How does a binder grip a surface where acidic side chains lie beside an exposed hydrophobic patch? Charges need partners if they are to give up water, while nonpolar groups need close cover. That is the problem posed by this site on a general stress protein from Chitinophagaceae.

The target sequence is: MNSWKRVEEIEDFYTLLENSATKPQIIFKDSTTCGISAHAKHRLKEGYGQLEGKVDFNYLDLLSFRPISNLIAKELKVTHQSPQIIVLKDKQVVYTSSHHAIDPAVIARHLS

The starting helical minibinder is: NKIEEIRDALRDYQQKVRNAYNTYQRALRALEAGDKERAKQLAQFGRDFEGSARAEAAEVRKLILEAL

Predicted starting complex, target first:
Amino acid sequence: MNSWKRVEEIEDFYTLLENSATKPQIIFKDSTTCGISAHAKHRLKEGYGQLEGKVDFNYLDLLSFRPISNLIAKELKVTHQSPQIIVLKDKQVVYTSSHHAIDPAVIARHLS
Amino acid sequence: NKIEEIRDALRDYQQKVRNAYNTYQRALRALEAGDKERAKQLAQFGRDFEGSARAEAAEVRKLILEAL
């Protein structure tokens, strides 16, 4: 939880994009009133050990920061989903998943 | 209390204004680089961030008036 950087300004997004050139970045779009998002968040926390040290986690609260979510979708050319994870390496999207498909073990396979 | 609510709303307002400004700054950089499509997209997003800032400014004003 404390290792998850919050995306609350557009510059947070552009910084993580630059950082993806040196370390893979995950963006997690969370809808805090949605049960599917809560289950996905729980799975990510439970499986965080598979990702630790290999990736930076970036958390976006969709209810609070919808315009940033829309900007990200346009910039990365990824159709918005809720919840959604986007994996970035070298400023490129290498993997996305949404809803019940969000699985830390699958994400880990795309980090190498 | 009401004073703390106003402070929080002002902080949120400042953040939303900063998002609009930073988006327009990036639109300007895209325009300077000749990337007209990117500049257009960023300018359109800037309007969304302005809308958020305007809503928060209204909330700040409302809270101040309620505290009278």

Every structure and binding outcome here comes from computation rather than experiment. Swaps are always in the binder, and each variant is built on and compared with the running best, initially the starting design.

The first variant combines K16Y, N22Q and R38K. K16 has no steady partner, N22 rests against target I10 and E11, and R38 forms a salt bridge with target E75. The set is expected to reduce affinity sharply. No reliable binding arrangement emerges, so contacts cannot explain the loss.

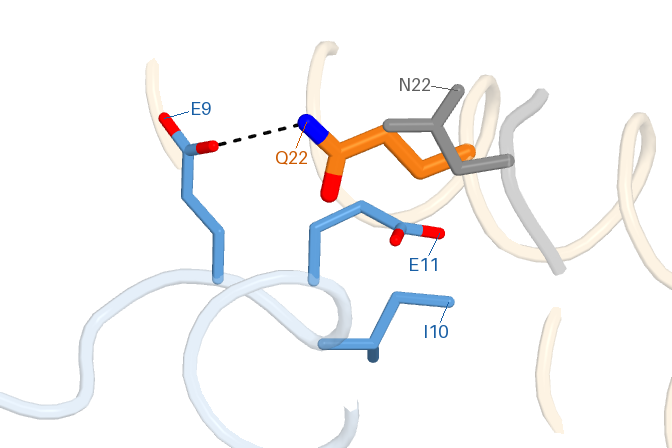
N22Q beside target E9, I10 and E11, with the old side chain gray, the new one orange and target residues blue. Only one of the repeated predictions is pictured each time, with dashes for its possible hydrogen bonds; some don't hold up in repeat predictions, and the text doesn't count them.

Next come T23I, Q41F and F49L. T23 grazes target I10, Q41 meets target K74, and F49 covers target I10, P67 and I68. Predicted affinity is essentially unchanged, and the swaps are not kept. On the target, I23 now contacts I10 and L71, F41 spans L71, K74 and E75, and L49 retains only I10. Added nonpolar contact may offset the missing ring.

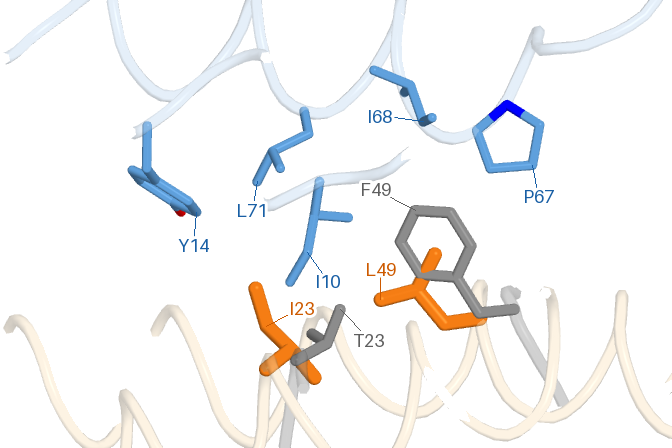
F49L and T23I with target I10, Y14, P67, I68 and L71.

K16E and E59Q alter residues without steady contacts, while R38K changes the partner of target E75. This is computed to be unfavorable, and the binder's placement becomes uncertain. Lysine may not reproduce arginine's broad hydrogen-bonding group, though the other charge changes could matter too.

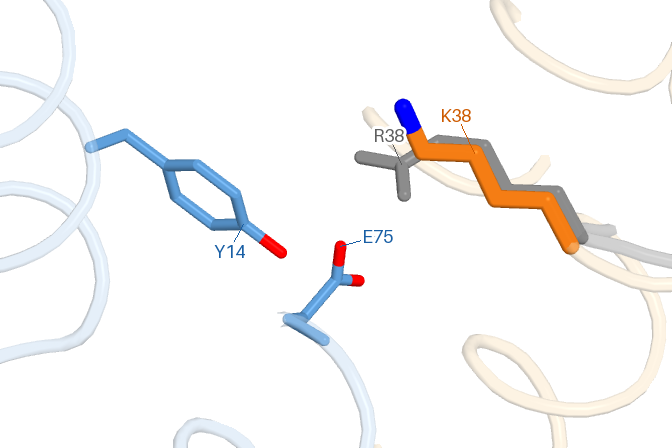
R38K laid onto the earlier pose, near target Y14 and E75.

Q15N, R38F and Q41D replace residues touching target E9, E75 and K74, respectively. Together they are expected to reduce affinity greatly, leaving no dependable complex. Removing a cation and adding an acid near target E75 is a plausible cause.

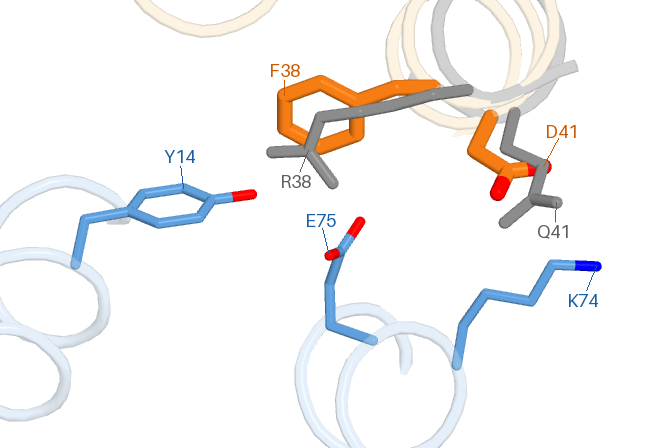
R38F and Q41D with target Y14, K74 and E75.

T23N and F49Q change two neighbors of target I10, with F49 also reaching target P67 and I68. The pair is computed to be strongly unfavorable. Placement is unresolved, but polar amides probably make poor cover for this hydrophobic patch.

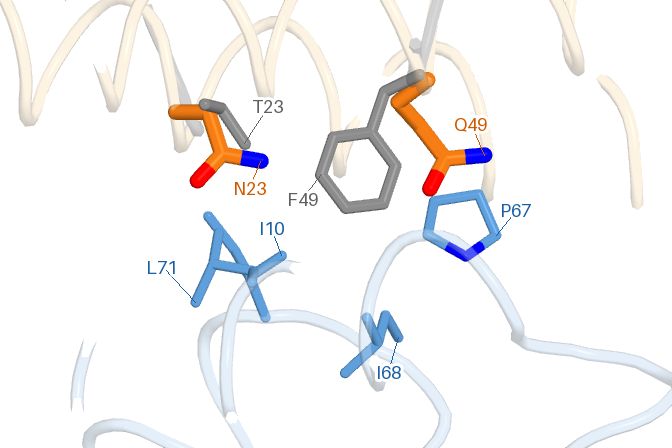
F49Q and T23N laid onto the earlier pose, with target I10, P67, I68 and L71.

R26P replaces an arginine that pairs with target E11 and leans on target Y14, and F45D replaces a ring lying against target N70, L71 and K74. A large reduction in affinity is expected. There is no trustworthy model, but proline tends to disrupt helices, and burying aspartate against leucine is costly.

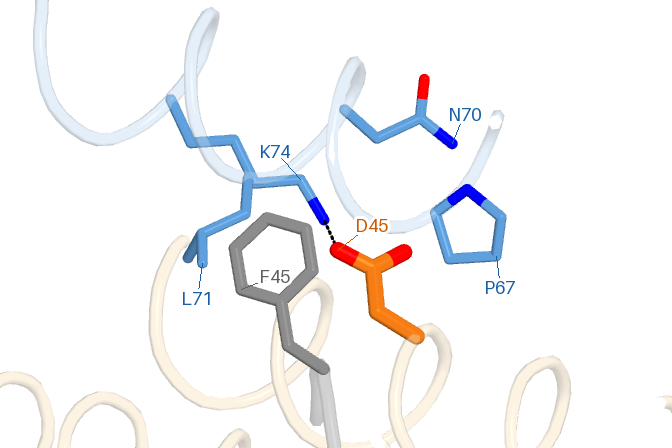
F45D with target P67, N70, L71 and K74.

R18Y, R38H and F45L change the salt-bridge partners of target E9 and E75 and the ring over target L71. The result is computed to be very unfavorable, with no settled orientation. Lost charge pairing and thinner hydrophobic cover could both contribute.

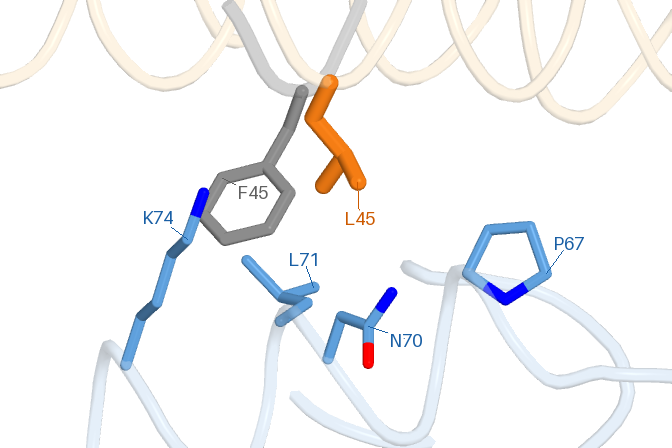
F45L with target P67, N70, L71 and K74.

R18Y and R38H then appear alone, again at the partners of target E9 and E75. They are expected to reduce affinity, though less severely. Placement remains uncertain, but the comparison suggests that F45L adds its own cost, perhaps because leucine covers less surface.

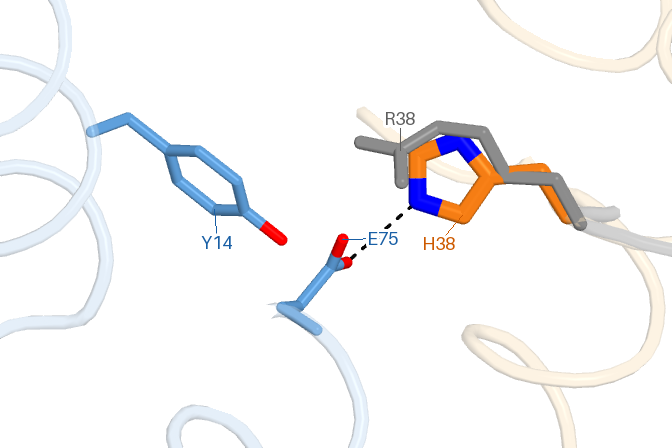
R38H near target Y14 and E75.

Another variant carries R18K, L42H and F45L. R18 pairs with target E9, L42 brushes target Y14, L71 and E75, and F45 also meets target L71. The computed effect is heavily unfavorable. No clear complex forms in the model, possibly because target L71 loses nonpolar cover from two sides.

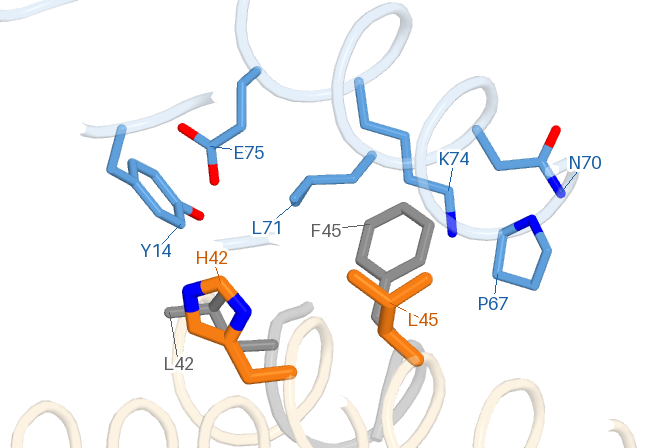
F45L and L42H with target Y14, P67, N70, L71, K74 and E75.

Q15F, R38K and F45V alter contacts with target E9, E75 and L71, respectively. Affinity is expected to be reduced. With the geometry undetermined, it is unclear why this set costs less than those containing F45L.

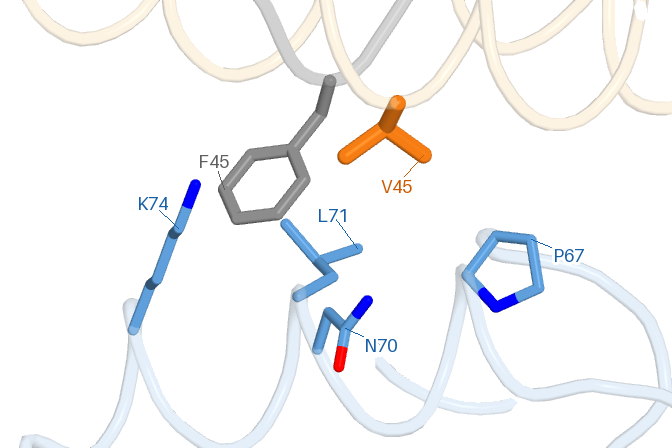
F45V with target P67, N70, L71 and K74.

R26Q and R38M exchange the arginines paired with target E11 and E75. This is computed to be highly unfavorable, and the binder finds no convincing position. The likely reason is that neither neutral side chain can form a salt bridge.

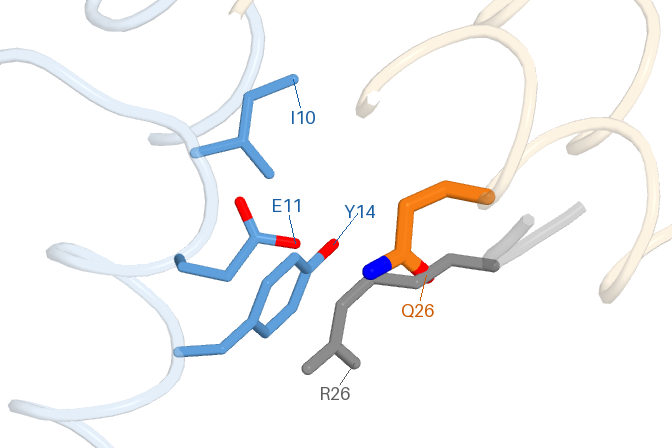
R26Q with target I10, E11 and Y14.

L42E, D48E and F49A all fall on the second helix, where L42 skims target L71, D48 skims target P67, and F49 covers the patch around target I10. They are expected to reduce affinity steeply. New contacts cannot be assigned, but alanine probably leaves a gap, and glutamate at 42 may repel target E75.

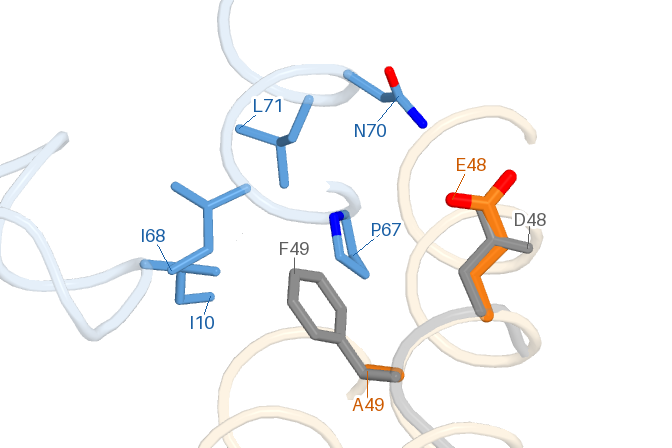
F49A and D48E laid onto the earlier pose, with target I10, P67, I68, N70 and L71.

N19F, F45Q and S52V follow. N19 hydrogen-bonds to the backbone of target I10, F45 lies over target L71, and S52 just reaches target P67. The trio is computed to be strongly unfavorable, with no reliable fit. Phenylalanine cannot make that hydrogen bond and glutamine is polar, so either could be responsible.

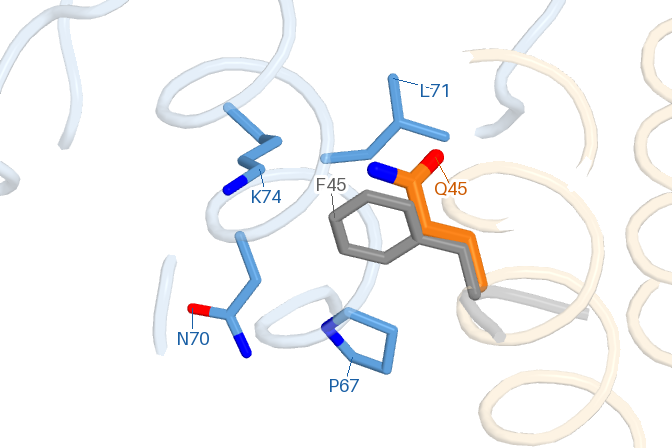
F45Q laid onto the earlier pose, with target P67, N70, L71 and K74.

D12I, K16Q and E56K change residues with no steady target contact. They are expected to enhance affinity, and the variant becomes the running best. I12 settles against target F65, Q16 hydrogen-bonds to the backbone of target S64, and K56 stays unengaged. Binder R11 gains a salt bridge to target E8, Q15 trades packing against target E9 for a hydrogen bond to that same E8, and N19 adds contact with target I10. Extending the interface onto these loops probably explains the gain, though no single swap is isolated.

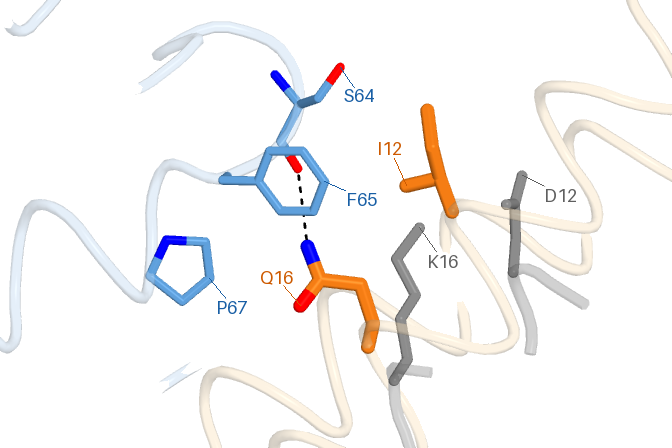
K16Q and D12I with target S64, F65 and P67.

On this background, N22S alters a contact with target I10, and D48L a glancing one with target P67. The pair is computed to be roughly neutral and is not retained. S22 still meets target I10, L48 sits against target P67, and binder Q16 gains contact with target F65, apparently to little net effect.

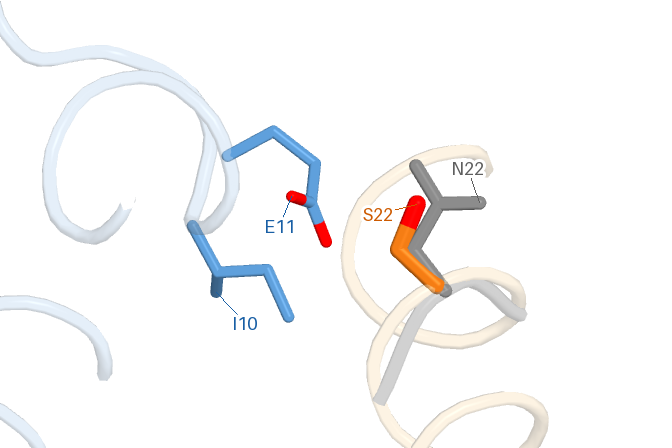
N22S beside target I10 and E11.

Q15H, T23S and R29S come next. Q15 hydrogen-bonds to target E8 and touches target F65, T23 grazes target I10, and R29 lacks a steady partner. The combination is computed to be favorable and is carried forward. H15 hydrogen-bonds to both target E8 and E9 while still meeting F65, and the other two swaps add no contacts. Binder I12 and Q16 gain packing against target S64 and F65, respectively. Histidine's flat, polar ring seems suited to this mixed surface, although its companions may contribute.

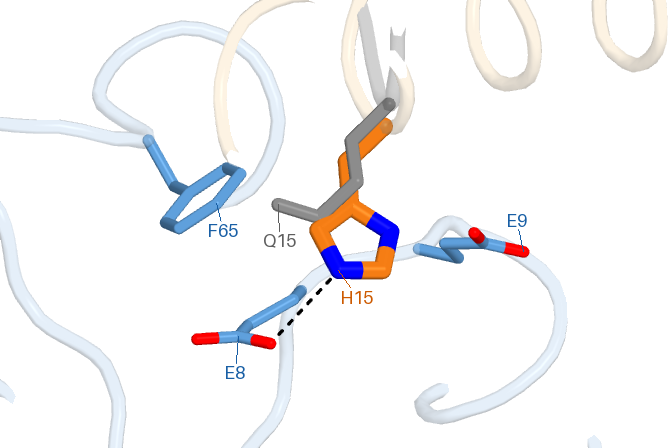
Q15H with target E8, E9 and F65.

Q25L changes a residue without steady contact, and S52A one now resting on target P67. Enhanced affinity is expected, and both join the running best. L25 remains unengaged and A52 only brushes target P67, so contacts do not explain the gain. Both new residues favor helices, which might steady the binder.

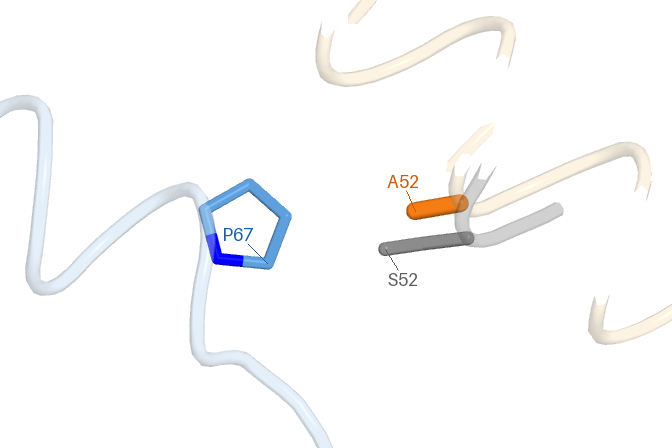
S52A beside target P67.

I12D and R18Y replace the residue against target S64 and F65 and the salt-bridge partner of target E9. The pair is computed to be very unfavorable. Binder D12 hardly reaches its loop, Y18 touches target E9 without charge pairing, and binder R11 loses its bridge to target E8. Weaker packing and lost electrostatic attraction probably combine.

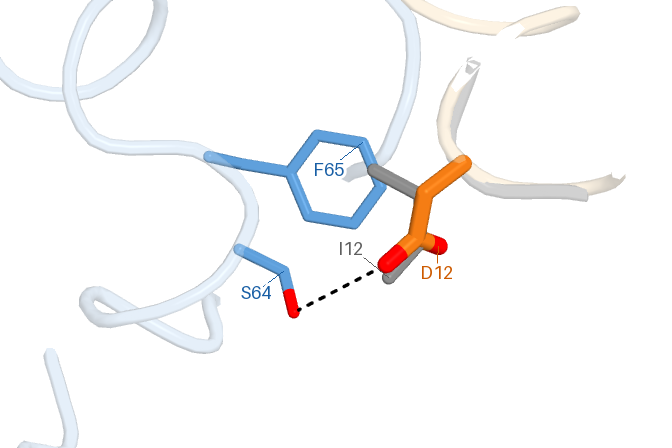
I12D with target S64 and F65.

R11V, H15F and N19I change the salt bridge to target E8, the hydrogen bonds to target E8 and E9, and those to the backbone of target E8 and I10. They are expected to reduce affinity greatly. No credible arrangement remains, plausibly because none of the new side chains can hydrogen-bond.

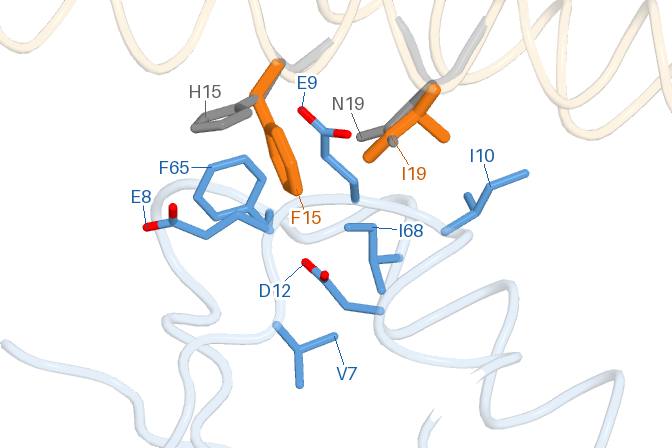
N19I and H15F laid onto the earlier pose, with target V7, E8, E9, I10, D12, F65 and I68.

The best design overall carries D12I, Q15H, K16Q, T23S, Q25L, R29S, S52A and E56K, which together are expected to enhance affinity greatly over the start.

Its sequence is: NKIEEIRDALRIYQHQVRNAYNSYLRALSALEAGDKERAKQLAQFGRDFEGAARAKAAEVRKLILEAL

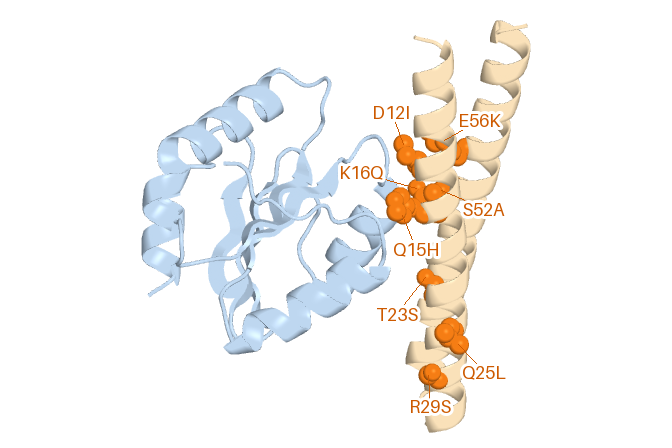
The final complex, with the target pale blue, the binder pale orange and side chains that differ from the start as orange spheres.

The predictions favor a binder that answers the target's acids with arginines: binder R11, R18, R26 and R38 pair with target E8, E9, E11 and E75, respectively. They also favor large hydrophobic side chains on the second helix, with F45 over target L71 and K74, and F49 over target I10, P67, I68 and L71. Leucine at 49 is tolerated in the one variant that adds nonpolar contact nearby.

Along the target's loops, the preferred combination is a nonpolar residue at binder position 12 and hydrogen-bonding side chains at 15, 16 and 19. The predictions argue against replacing the arginines, even with lysine, shrinking F45, putting polar groups at 45 or 49, placing proline within a helix, or making 15 and 19 purely hydrophobic. Because the swaps come in groups, these preferences are firmer as a pattern than for any one residue.